User: The target is the cysteine-rich CPCC protein from Bacillales, and the sequence may be just one domain of it. Target sequence: MQNLCLVCGYGQLYEPPVDERGISSDEICPCCGFHYGLDDDDIRDGMNVYEKWREDWISGGCLWFSEGRKPPEDWNPVRQLQGASGSLSENKK
The binder is an antibody Fv, a heavy and a light variable domain. Starting design: VH: EVQLQESGTELVKPGASVKISCKASGYTFTRYYMHWVKQRPEQGLEWIGYIRPRNGDTKYNEKFKVKATLTADQSSSTAYMQLNSLTSEDSAVYFCKRNRERGTDSDYWGQGTTLTVSS VL: DIELTQSPSSLSASLGGKVTITCKASQDIYKSIGWYQHKPGKGPRLLIHYGSRLAPGIPSRFRGSGSGRDYSFSISNLEGGDIATYYCLQNVLGATFGGGTKLEIK

Computed backbone of the complex, before any changes:
């Protein structure tokens, strides 16, 4: 199974972002920069934190975050958002 | 305070090359992408490309892929754009622009460099 | 490549009036659209980003809306200082400017 970022839909995270007990990984998404276990630390915002980060990332131009991990050769943020829209939509009310 | 200081106005002959600079201050130069934009009164604004100063990665608008070469010098916090084989169509104002930071509404542009290519 | 079709190319309006400019993308751009004001001799000024968010210091008489491929920008209570050329910009895949709209106040 792909380890899919809940913010931007990047599909090659090293770990699942949240485990079966609801515990966040410590991974920083190389694509959008969301830090699981840190940027989701305030659970009072719940699922909204992923949407807010996504909007800010998109507003900033969908730029690749990581300096060390390079984007895939044919990386396309439009196609990434399209392919993940069903999964990302499931987090909306 | 974020500032992008571009090189001054250039008057050059057709067929020459020019290198426009954009010196950044007030932020960590290597943490942000630098974009370049061409402005002509009747053609409006055109995106040329961007560079990531940390590692030199670039992306170009296909229209400018042969015309422009983007580089960056981390030690001087300066981005450069070289334009080759100049023609009158290259006469324009050229802007550098830093990407917006996530979670802010601020946008940062250089003052523009006017290039005039005349025989 | 994403194309932006901006309409109209020019507008003439009265002080205190309202104008609307549209921008249509060739594909979904997920609200990754900005609206810029450009006056001769100055750099472009960001007014709206992410479809509808105001940039710092921009009054609420500037408004943006839209989703998917279809976006609108309006200026209410027009002032003489609004005489400028306005551009939409997408930056979700590289970047693309719309063709621009010249606004005159009569």
Where on the target does it sit, and how?

Advisor: The site centres on a target loop running from Gly61 to Glu67, flanked by helical stretches that include Glu55, Asp56, Ile58, Pro77, Val78, Leu81 and Gln82. It mixes greasy side chains with acidic ones, plus a basic Lys70. All structures and binding effects here are computed, not measured.

Binder residues carry H: or L:, target residues carry no prefix, and numbers simply count along each chain. In the starting model, H:Arg52 hydrogen-bonds to the backbone of Trp64, Phe65 and Ser66, while H:Arg54 pairs with Glu67 and H:Asp57 with Lys70. On the light chain, L:Tyr30 lies over Ile58, Leu81 and Gln82, L:Tyr50 rests on Glu55, Ile58 and Ser59, and L:Arg53 forms salt bridges with Glu55 and Asp56. The starting design is the first parent sequence; a design that beats it takes over that role.

User: Take H:E101F, in CDR-H3. How does it do?

Advisor: This design scores below the parent sequence, which stays in place. H:Glu101 has no lasting contact with the target, so no known interaction is given up. With Phe there, the model no longer settles on a dependable placement of the binder. One possible reason is that a large, greasy ring replaces a charged side chain without finding a partner, but the contacts don't settle it.

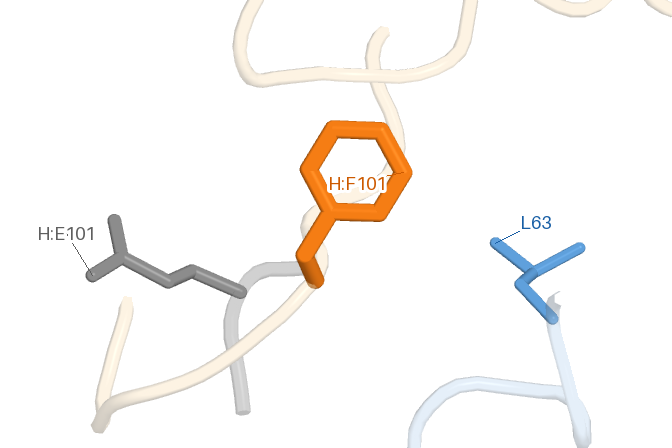
Close-up of H:E101F near the target's Leu63, with the variant laid onto the earlier pose; the old side chain is gray, the new one orange and the target blue. Throughout, dashed lines are the polar contacts of just the one model drawn; the text goes by what most predictions agree on, which may be fewer bonds.

User: Next, two changes together: H:Y33L in CDR-H1 and L:N91E in CDR-L3.

Advisor: The pair is predicted to impair binding, so the parent sequence is kept. H:Tyr33 does two jobs there: its ring lies against Leu63, and its side chain hydrogen-bonds to the backbone of Trp64. Leu can offer only greasy contact, which may be part of the loss. L:Asn91 touches Gly61, and Glu brings a negative charge to that spot. The new complex isn't modelled reliably, and nothing here separates the two changes.

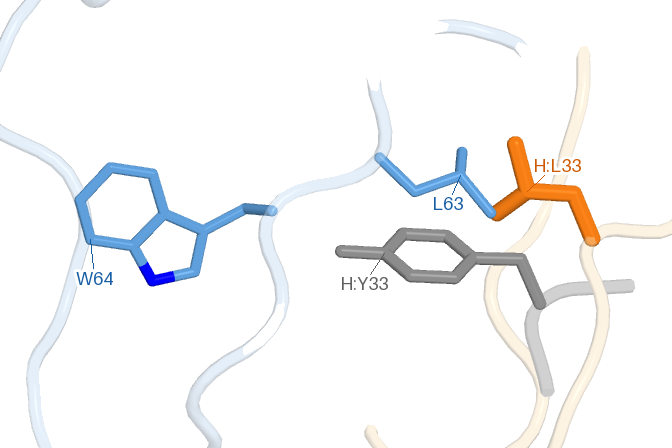
Close-up of H:Y33L with the target's Leu63 and Trp64.

User: And H:N99W in CDR-H3, again alongside L:N91E?

Advisor: That design also ranks lower than the parent sequence and is set aside. H:Asn99 is a modest polar residue resting on Leu63; Trp is far bulkier and may not fit the same space. L:N91E again replaces a neutral side chain beside Gly61 with a charged one. The predicted pose is too uncertain to read new contacts from. L:N91E is common to both of these losing pairs, which is suggestive, but it is never tested alone.

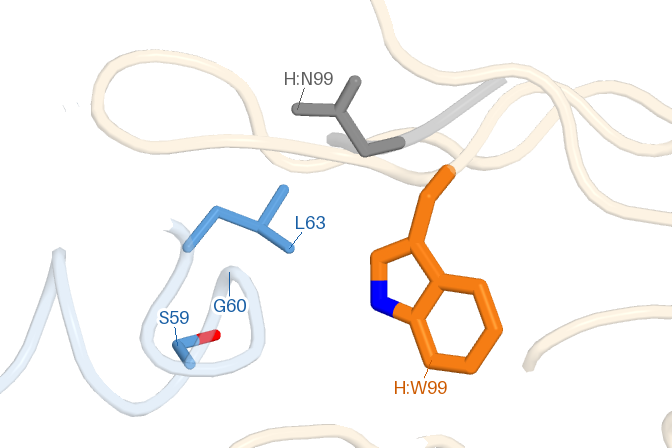
Close-up of H:N99W with the target's Ser59, Gly60 and Leu63.

User: What about a single change in CDR-H2, H:R52L?

Advisor: It scores far below the parent sequence, which remains unchanged. H:Arg52 reaches the backbone of Trp64, Phe65 and Ser66 through side-chain hydrogen bonds and also lies against Glu67. Leu has no charge and cannot hydrogen-bond through its side chain, so it can replace none of that polar network. That probably explains the large drop, and the model finds no credible docking for the variant.

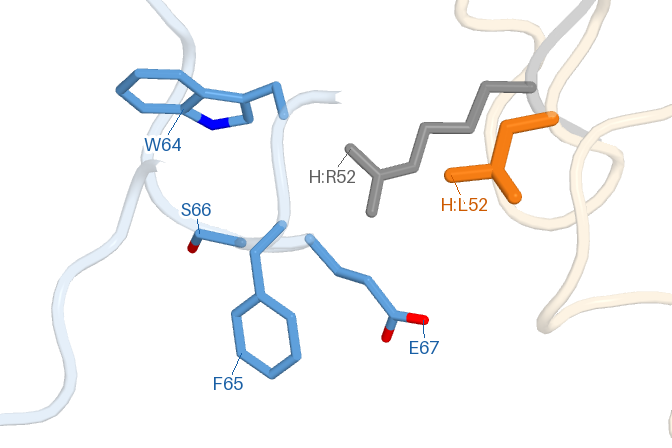
Close-up of H:R52L with the target's Trp64, Phe65, Ser66 and Glu67, the variant laid onto the earlier pose.

User: Then H:Y50D in CDR-H2 together with L:Y30K in CDR-L1?

Advisor: The parent sequence stays, because this design falls far below it. H:Tyr50 makes only a light contact with Leu63, whereas L:Tyr30 covers Ile58, Leu81 and Gln82. Both changes put a charge where an aromatic ring was, next to largely greasy target residues, and that is a plausible reason for the fall. How the blame divides is unknown, and the predicted complex is not dependable.

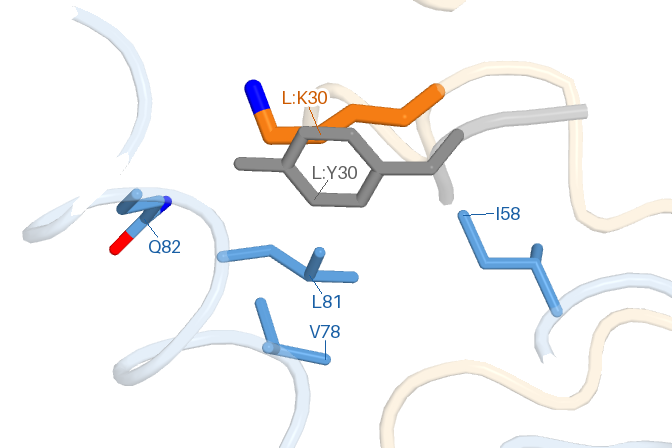
Close-up of L:Y30K with the target's Ile58, Val78, Leu81 and Gln82, the variant laid onto the earlier pose.

User: Another light-chain pair: L:D28V in CDR-L1 and L:R53N in CDR-L2.

Advisor: Binding is predicted to be much weaker, and the parent sequence carries on. L:Asp28 only grazes Val78, but L:Arg53 forms salt bridges with Glu55 and Asp56. Asn is neutral and cannot keep those, so losing the positive charge is a likely contributor. L:D28V may add to the damage; the pair doesn't tell us. No reliable arrangement of the variant emerges.

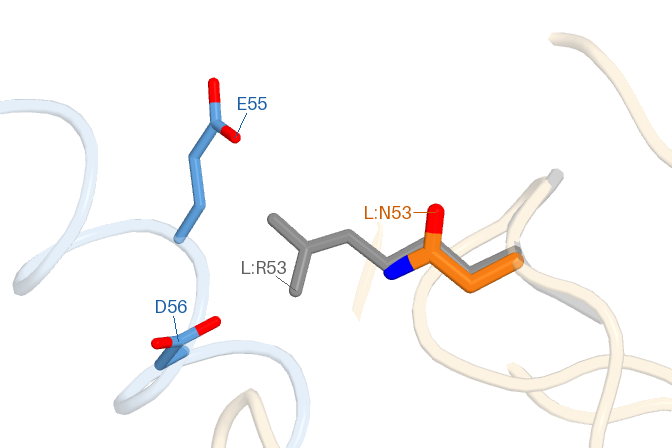
Close-up of L:R53N with the target's Glu55 and Asp56, the variant laid onto the earlier pose.

User: Back to CDR-L1, with L:Y30I as the only change?

Advisor: This one scores above the parent sequence and replaces it. L:Tyr30 rests on Ile58, Leu81 and Gln82; L:Ile30 keeps Ile58 and touches Val78 instead of the other two. Nearby, L:Asp28 gains a hydrogen bond to Gln82. A compact, greasy side chain may simply suit Ile58 and Val78 better than a large ring with a polar hydroxyl.

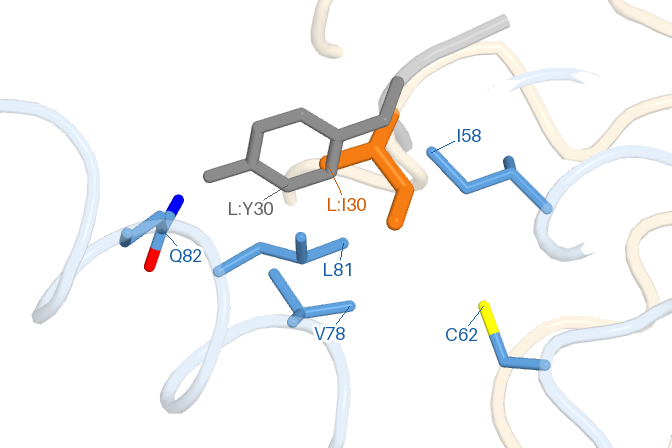
Close-up of L:Y30I with the target's Ile58, Cys62, Val78, Leu81 and Gln82.

User: With L:Ile30 now in the parent sequence, what does L:D28E do in the same loop?

Advisor: It scores about level with the parent sequence, so it is not carried forward. L:Asp28 hydrogen-bonds to Gln82; L:Glu28 gives that up and lies against Val78 instead. The negative charge is kept on a slightly longer side chain. One contact is traded for another, which fits a result with no clear change.

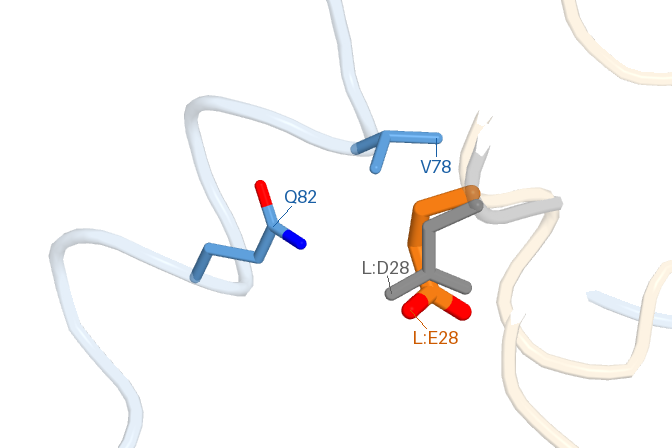
Close-up of L:D28E with the target's Val78 and Gln82.

User: And H:D57Y, in CDR-H2?

Advisor: The change is predicted to impair binding, and the parent sequence holds. H:Asp57 sits near Lys70, paired with it in the starting model but only lightly touching it in this parent. H:Tyr57 makes no lasting contact with the target at all. Its ring has no negative charge to attract the lysine, which probably accounts for the loss.

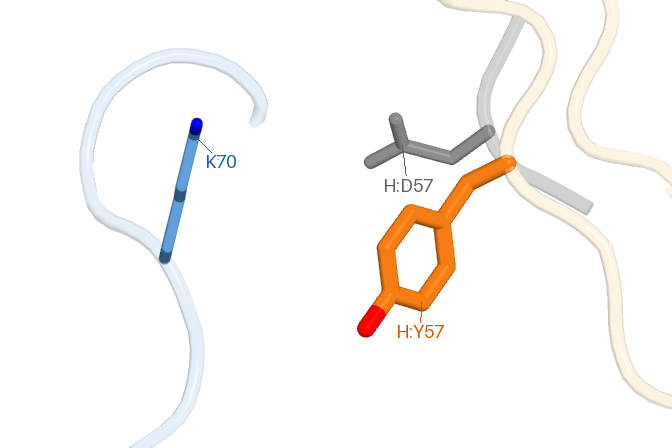
Close-up of H:D57Y with the target's Lys70.

User: Now L:I30F, again at position 30 of the light chain.

Advisor: The design ranks below the parent sequence, so L:Ile30 stays. On paper the contacts look richer: L:Phe30 keeps Ile58 and Val78 and adds Leu81 and Gln82. In the same model, however, L:Asp28 loses its hydrogen bond to Gln82. The larger ring may crowd that neighbour. Touching more residues is not the same as fitting better.

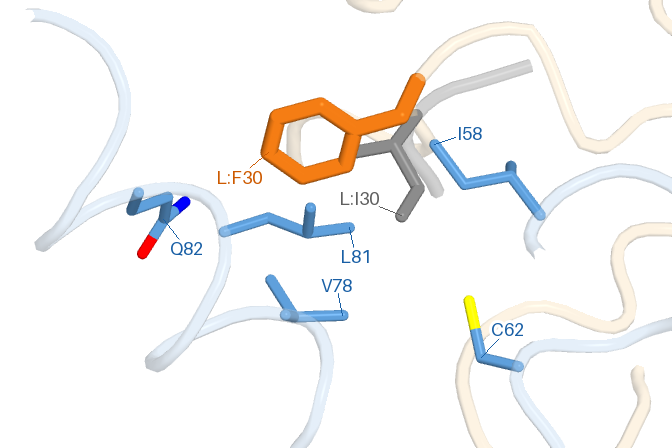
Close-up of L:I30F with the target's Ile58, Cys62, Val78, Leu81 and Gln82.

User: What if that position becomes small and polar, with L:I30S?

Advisor: It does far worse than the parent sequence, which is retained. L:Ile30 supplies greasy contact with Ile58 and Val78. Ser is too small and too polar to replace it, a likely reason for the steep drop. The binder's position on the target can't be predicted with any assurance here.

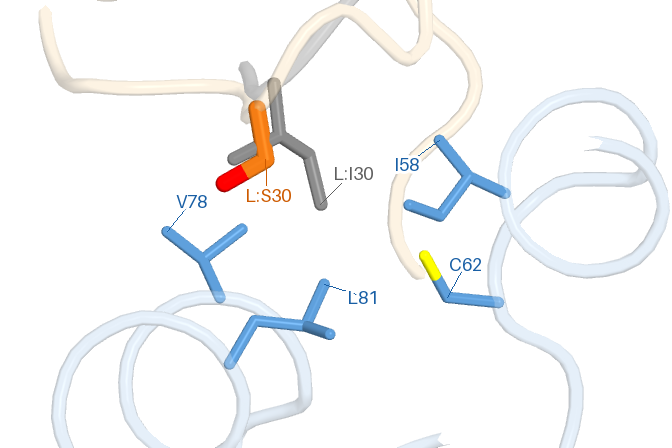
Close-up of L:I30S with the target's Ile58, Cys62, Val78 and Leu81.

User: H:Arg52 again, this time as H:R52N. How does that compare?

Advisor: It too scores below the parent sequence, though the loss is not described as large, as it is for Leu. H:Arg52 contacts the backbone of Trp64, Phe65 and Ser66 as well as Glu67; H:Asn52 holds on to none of these. Asn is polar but shorter and uncharged, so it probably can't stand in for Arg. Elsewhere, H:Tyr33 loses its hydrogen bond to the Trp64 backbone and L:Asn91 leaves Gly61, while H:Arg100 gains contact with Ser59. The parent sequence is unchanged.

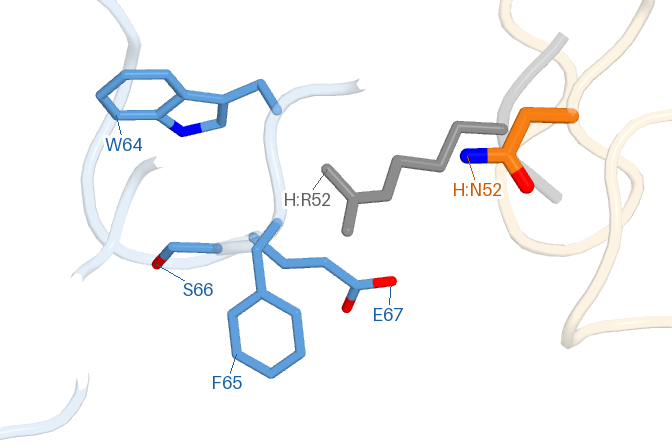
Close-up of H:R52N with the target's Trp64, Phe65, Ser66 and Glu67.

User: Next, L:S32M in CDR-L1 with L:L93F in CDR-L3?

Advisor: The pair is predicted to impair binding severely, and the parent sequence stays. L:Ser32 is small and hydrogen-bonds to the backbone of Ile58; Met is bulkier and can't make that bond through its side chain. L:Leu93 rests on Pro77, where Phe is larger. Either change could be responsible, and the variant's pose is too doubtful to help decide.

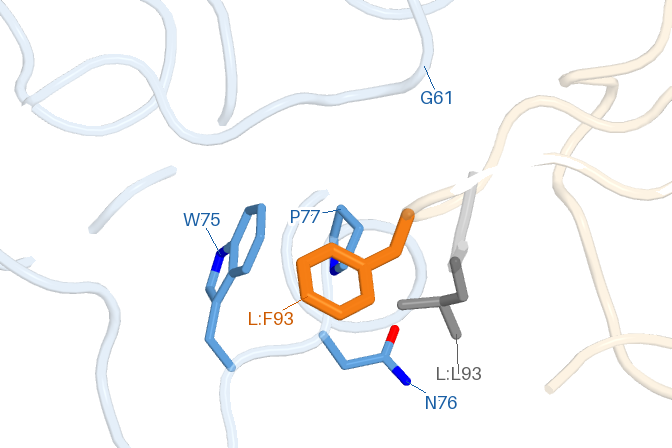
Close-up of L:L93F with the target's Gly61, Trp75, Asn76 and Pro77.

User: Then H:R54S in CDR-H2, combined with L:D28E?

Advisor: This design scores above the parent sequence and becomes the new one. The contacts don't obviously explain why. H:Ser54 still touches Glu67 but loses the salt bridge that H:Arg54 makes. L:Glu28 again swaps the hydrogen bond to Gln82 for contact with Val78, and L:Asn91 lets go of Gly61. L:D28E alone makes no clear difference in the same parent, which hints that H:R54S matters, but H:R54S is not tested alone and the two may work together.

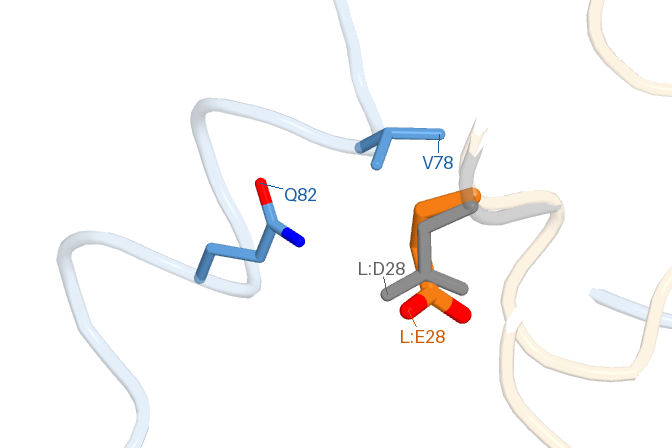
Close-up of L:D28E, from the design that also carries H:R54S, with the target's Val78 and Gln82.

User: From that parent, what does L:E28Y do?

Advisor: It falls far below the parent sequence, so L:Glu28 is kept. L:Glu28 lies against Val78 while carrying a negative charge. Tyr is much bulkier and has no charge, and either difference could be the problem. The model gives no trustworthy picture of where the ring would go.

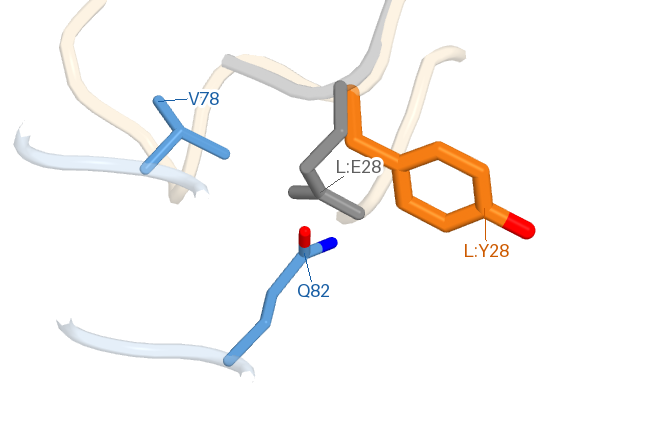
Close-up of L:E28Y with the target's Val78 and Gln82, the variant laid onto the earlier pose.

User: And L:L93N, on its own this time, in CDR-L3?

Advisor: It is predicted to improve binding and becomes the parent sequence. The backbone-to-backbone hydrogen bond with Gly61 survives, as does contact with Trp75 and Pro77; only the touch on Leu63 goes. Around it, L:Asn91 regains Gly61, L:Val92 reaches Pro77, and H:Arg100 hydrogen-bonds to the backbone of Ser59. These neighbouring gains may matter more than anything Asn does directly, though that is an inference.

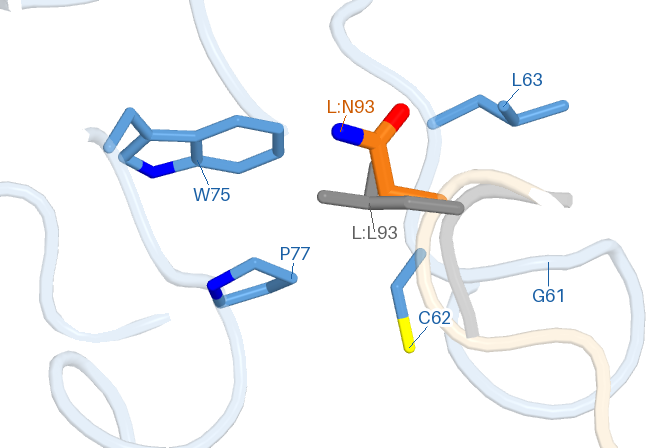
Close-up of L:L93N with the target's Gly61, Cys62, Leu63, Trp75 and Pro77.

User: What about H:Y33F in CDR-H1 with H:D57N in CDR-H2?

Advisor: Together they rank below the parent sequence, which is kept. H:Phe33 still lies against Leu63 but, lacking Tyr's hydroxyl, loses the hydrogen bond to the Trp64 backbone. H:Asn57 is neutral and loses the salt bridge with Lys70. L:Tyr50 picks up Ser59, which evidently doesn't compensate. Both losses are plausible causes, and their shares can't be separated.

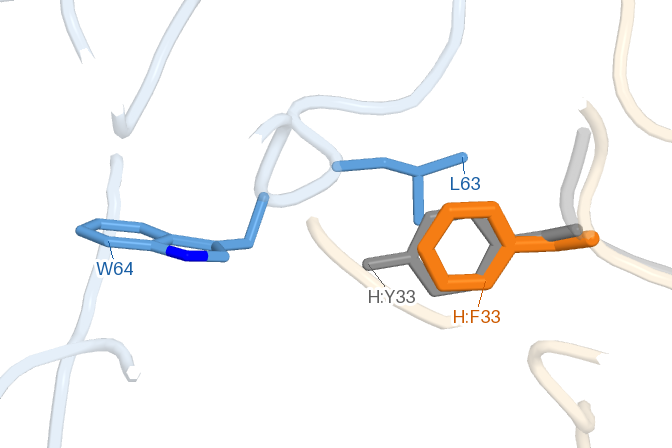
Close-up of H:Y33F with the target's Leu63 and Trp64.

User: And L:Y50N, in CDR-L2?

Advisor: It scores far below the parent sequence, which stands. L:Tyr50 rests on Glu55 and Ile58. Asn is much smaller and has no aromatic ring, so it probably can't cover the same surface. The modelled complex loses its dependable arrangement.

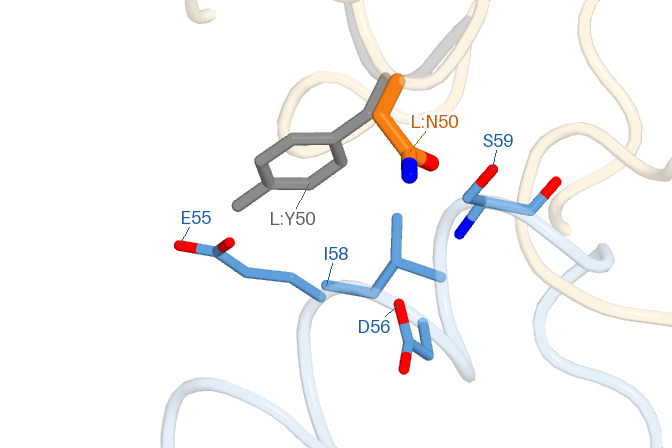
Close-up of L:Y50N with the target's Glu55, Asp56, Ile58 and Ser59, the variant laid onto the earlier pose.

User: So which design ranks highest, and what separates it from the start?

Advisor: The best is the parent sequence as it now stands, with four changes from the start: H:R54S, L:D28E, L:Y30I and L:L93N. It scores far above the starting design, and its interface is predicted with confidence. Whether it really binds is unknown. Final design: VH: EVQLQESGTELVKPGASVKISCKASGYTFTRYYMHWVKQRPEQGLEWIGYIRPSNGDTKYNEKFKVKATLTADQSSSTAYMQLNSLTSEDSAVYFCKRNRERGTDSDYWGQGTTLTVSS VL: DIELTQSPSSLSASLGGKVTITCKASQEIIKSIGWYQHKPGKGPRLLIHYGSRLAPGIPSRFRGSGSGRDYSFSISNLEGGDIATYYCLQNVNGATFGGGTKLEIK

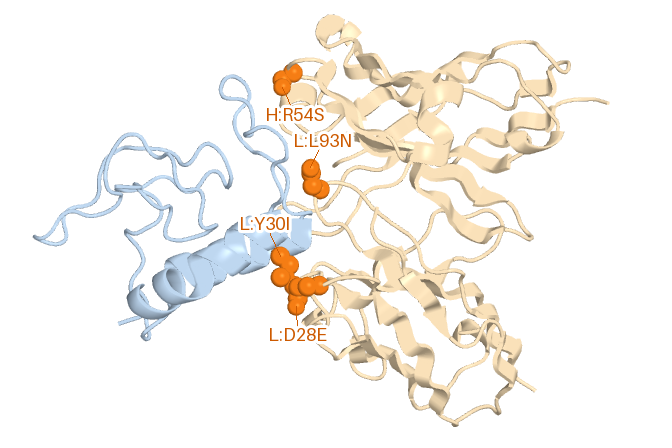
The whole final complex, with the target in pale blue, the binder in pale orange and the side chains that differ from the start as orange spheres.

User: What does this target seem to want from a binder?

Advisor: On the heavy chain, the predictions favor a long, positively charged side chain at H:52 to hold the backbone of Trp64, Phe65 and Ser66; both Leu and Asn do worse there. They also favor an acid at H:57 facing Lys70, since Tyr alone lowers the ranking and Asn does so in a pair. Tyr at H:33 looks valuable for joining ring contact with Leu63 to a hydrogen bond, although Leu and Phe are only tried there alongside other changes. At H:54, Ser appears acceptable despite losing a salt bridge, with the same caution.

On the light chain, position 30 calls for a compact, greasy side chain against Ile58 and Val78: Ile outranks Tyr and Phe, and Ser fails badly. L:Tyr50 provides broad aromatic cover over Glu55 and Ile58, and Asn is a poor substitute. A positive charge at L:53 suits Glu55 and Asp56, though its loss is only seen in a pair. An acid at L:28 is well tolerated, while Tyr is not. At L:93, Asn is favored over Leu.

The things to avoid are bulky aromatics at L:28 and H:101, small polar residues at L:30, and neutral replacements for H:Arg52. Glu at L:91 and the pairing of L:S32M with L:L93F are also best treated with suspicion, since their individual effects are unresolved. Finally, a longer list of contacts is no guarantee: L:I30F gains contacts and ranks lower, while H:R54S with L:D28E gives up several and ranks higher.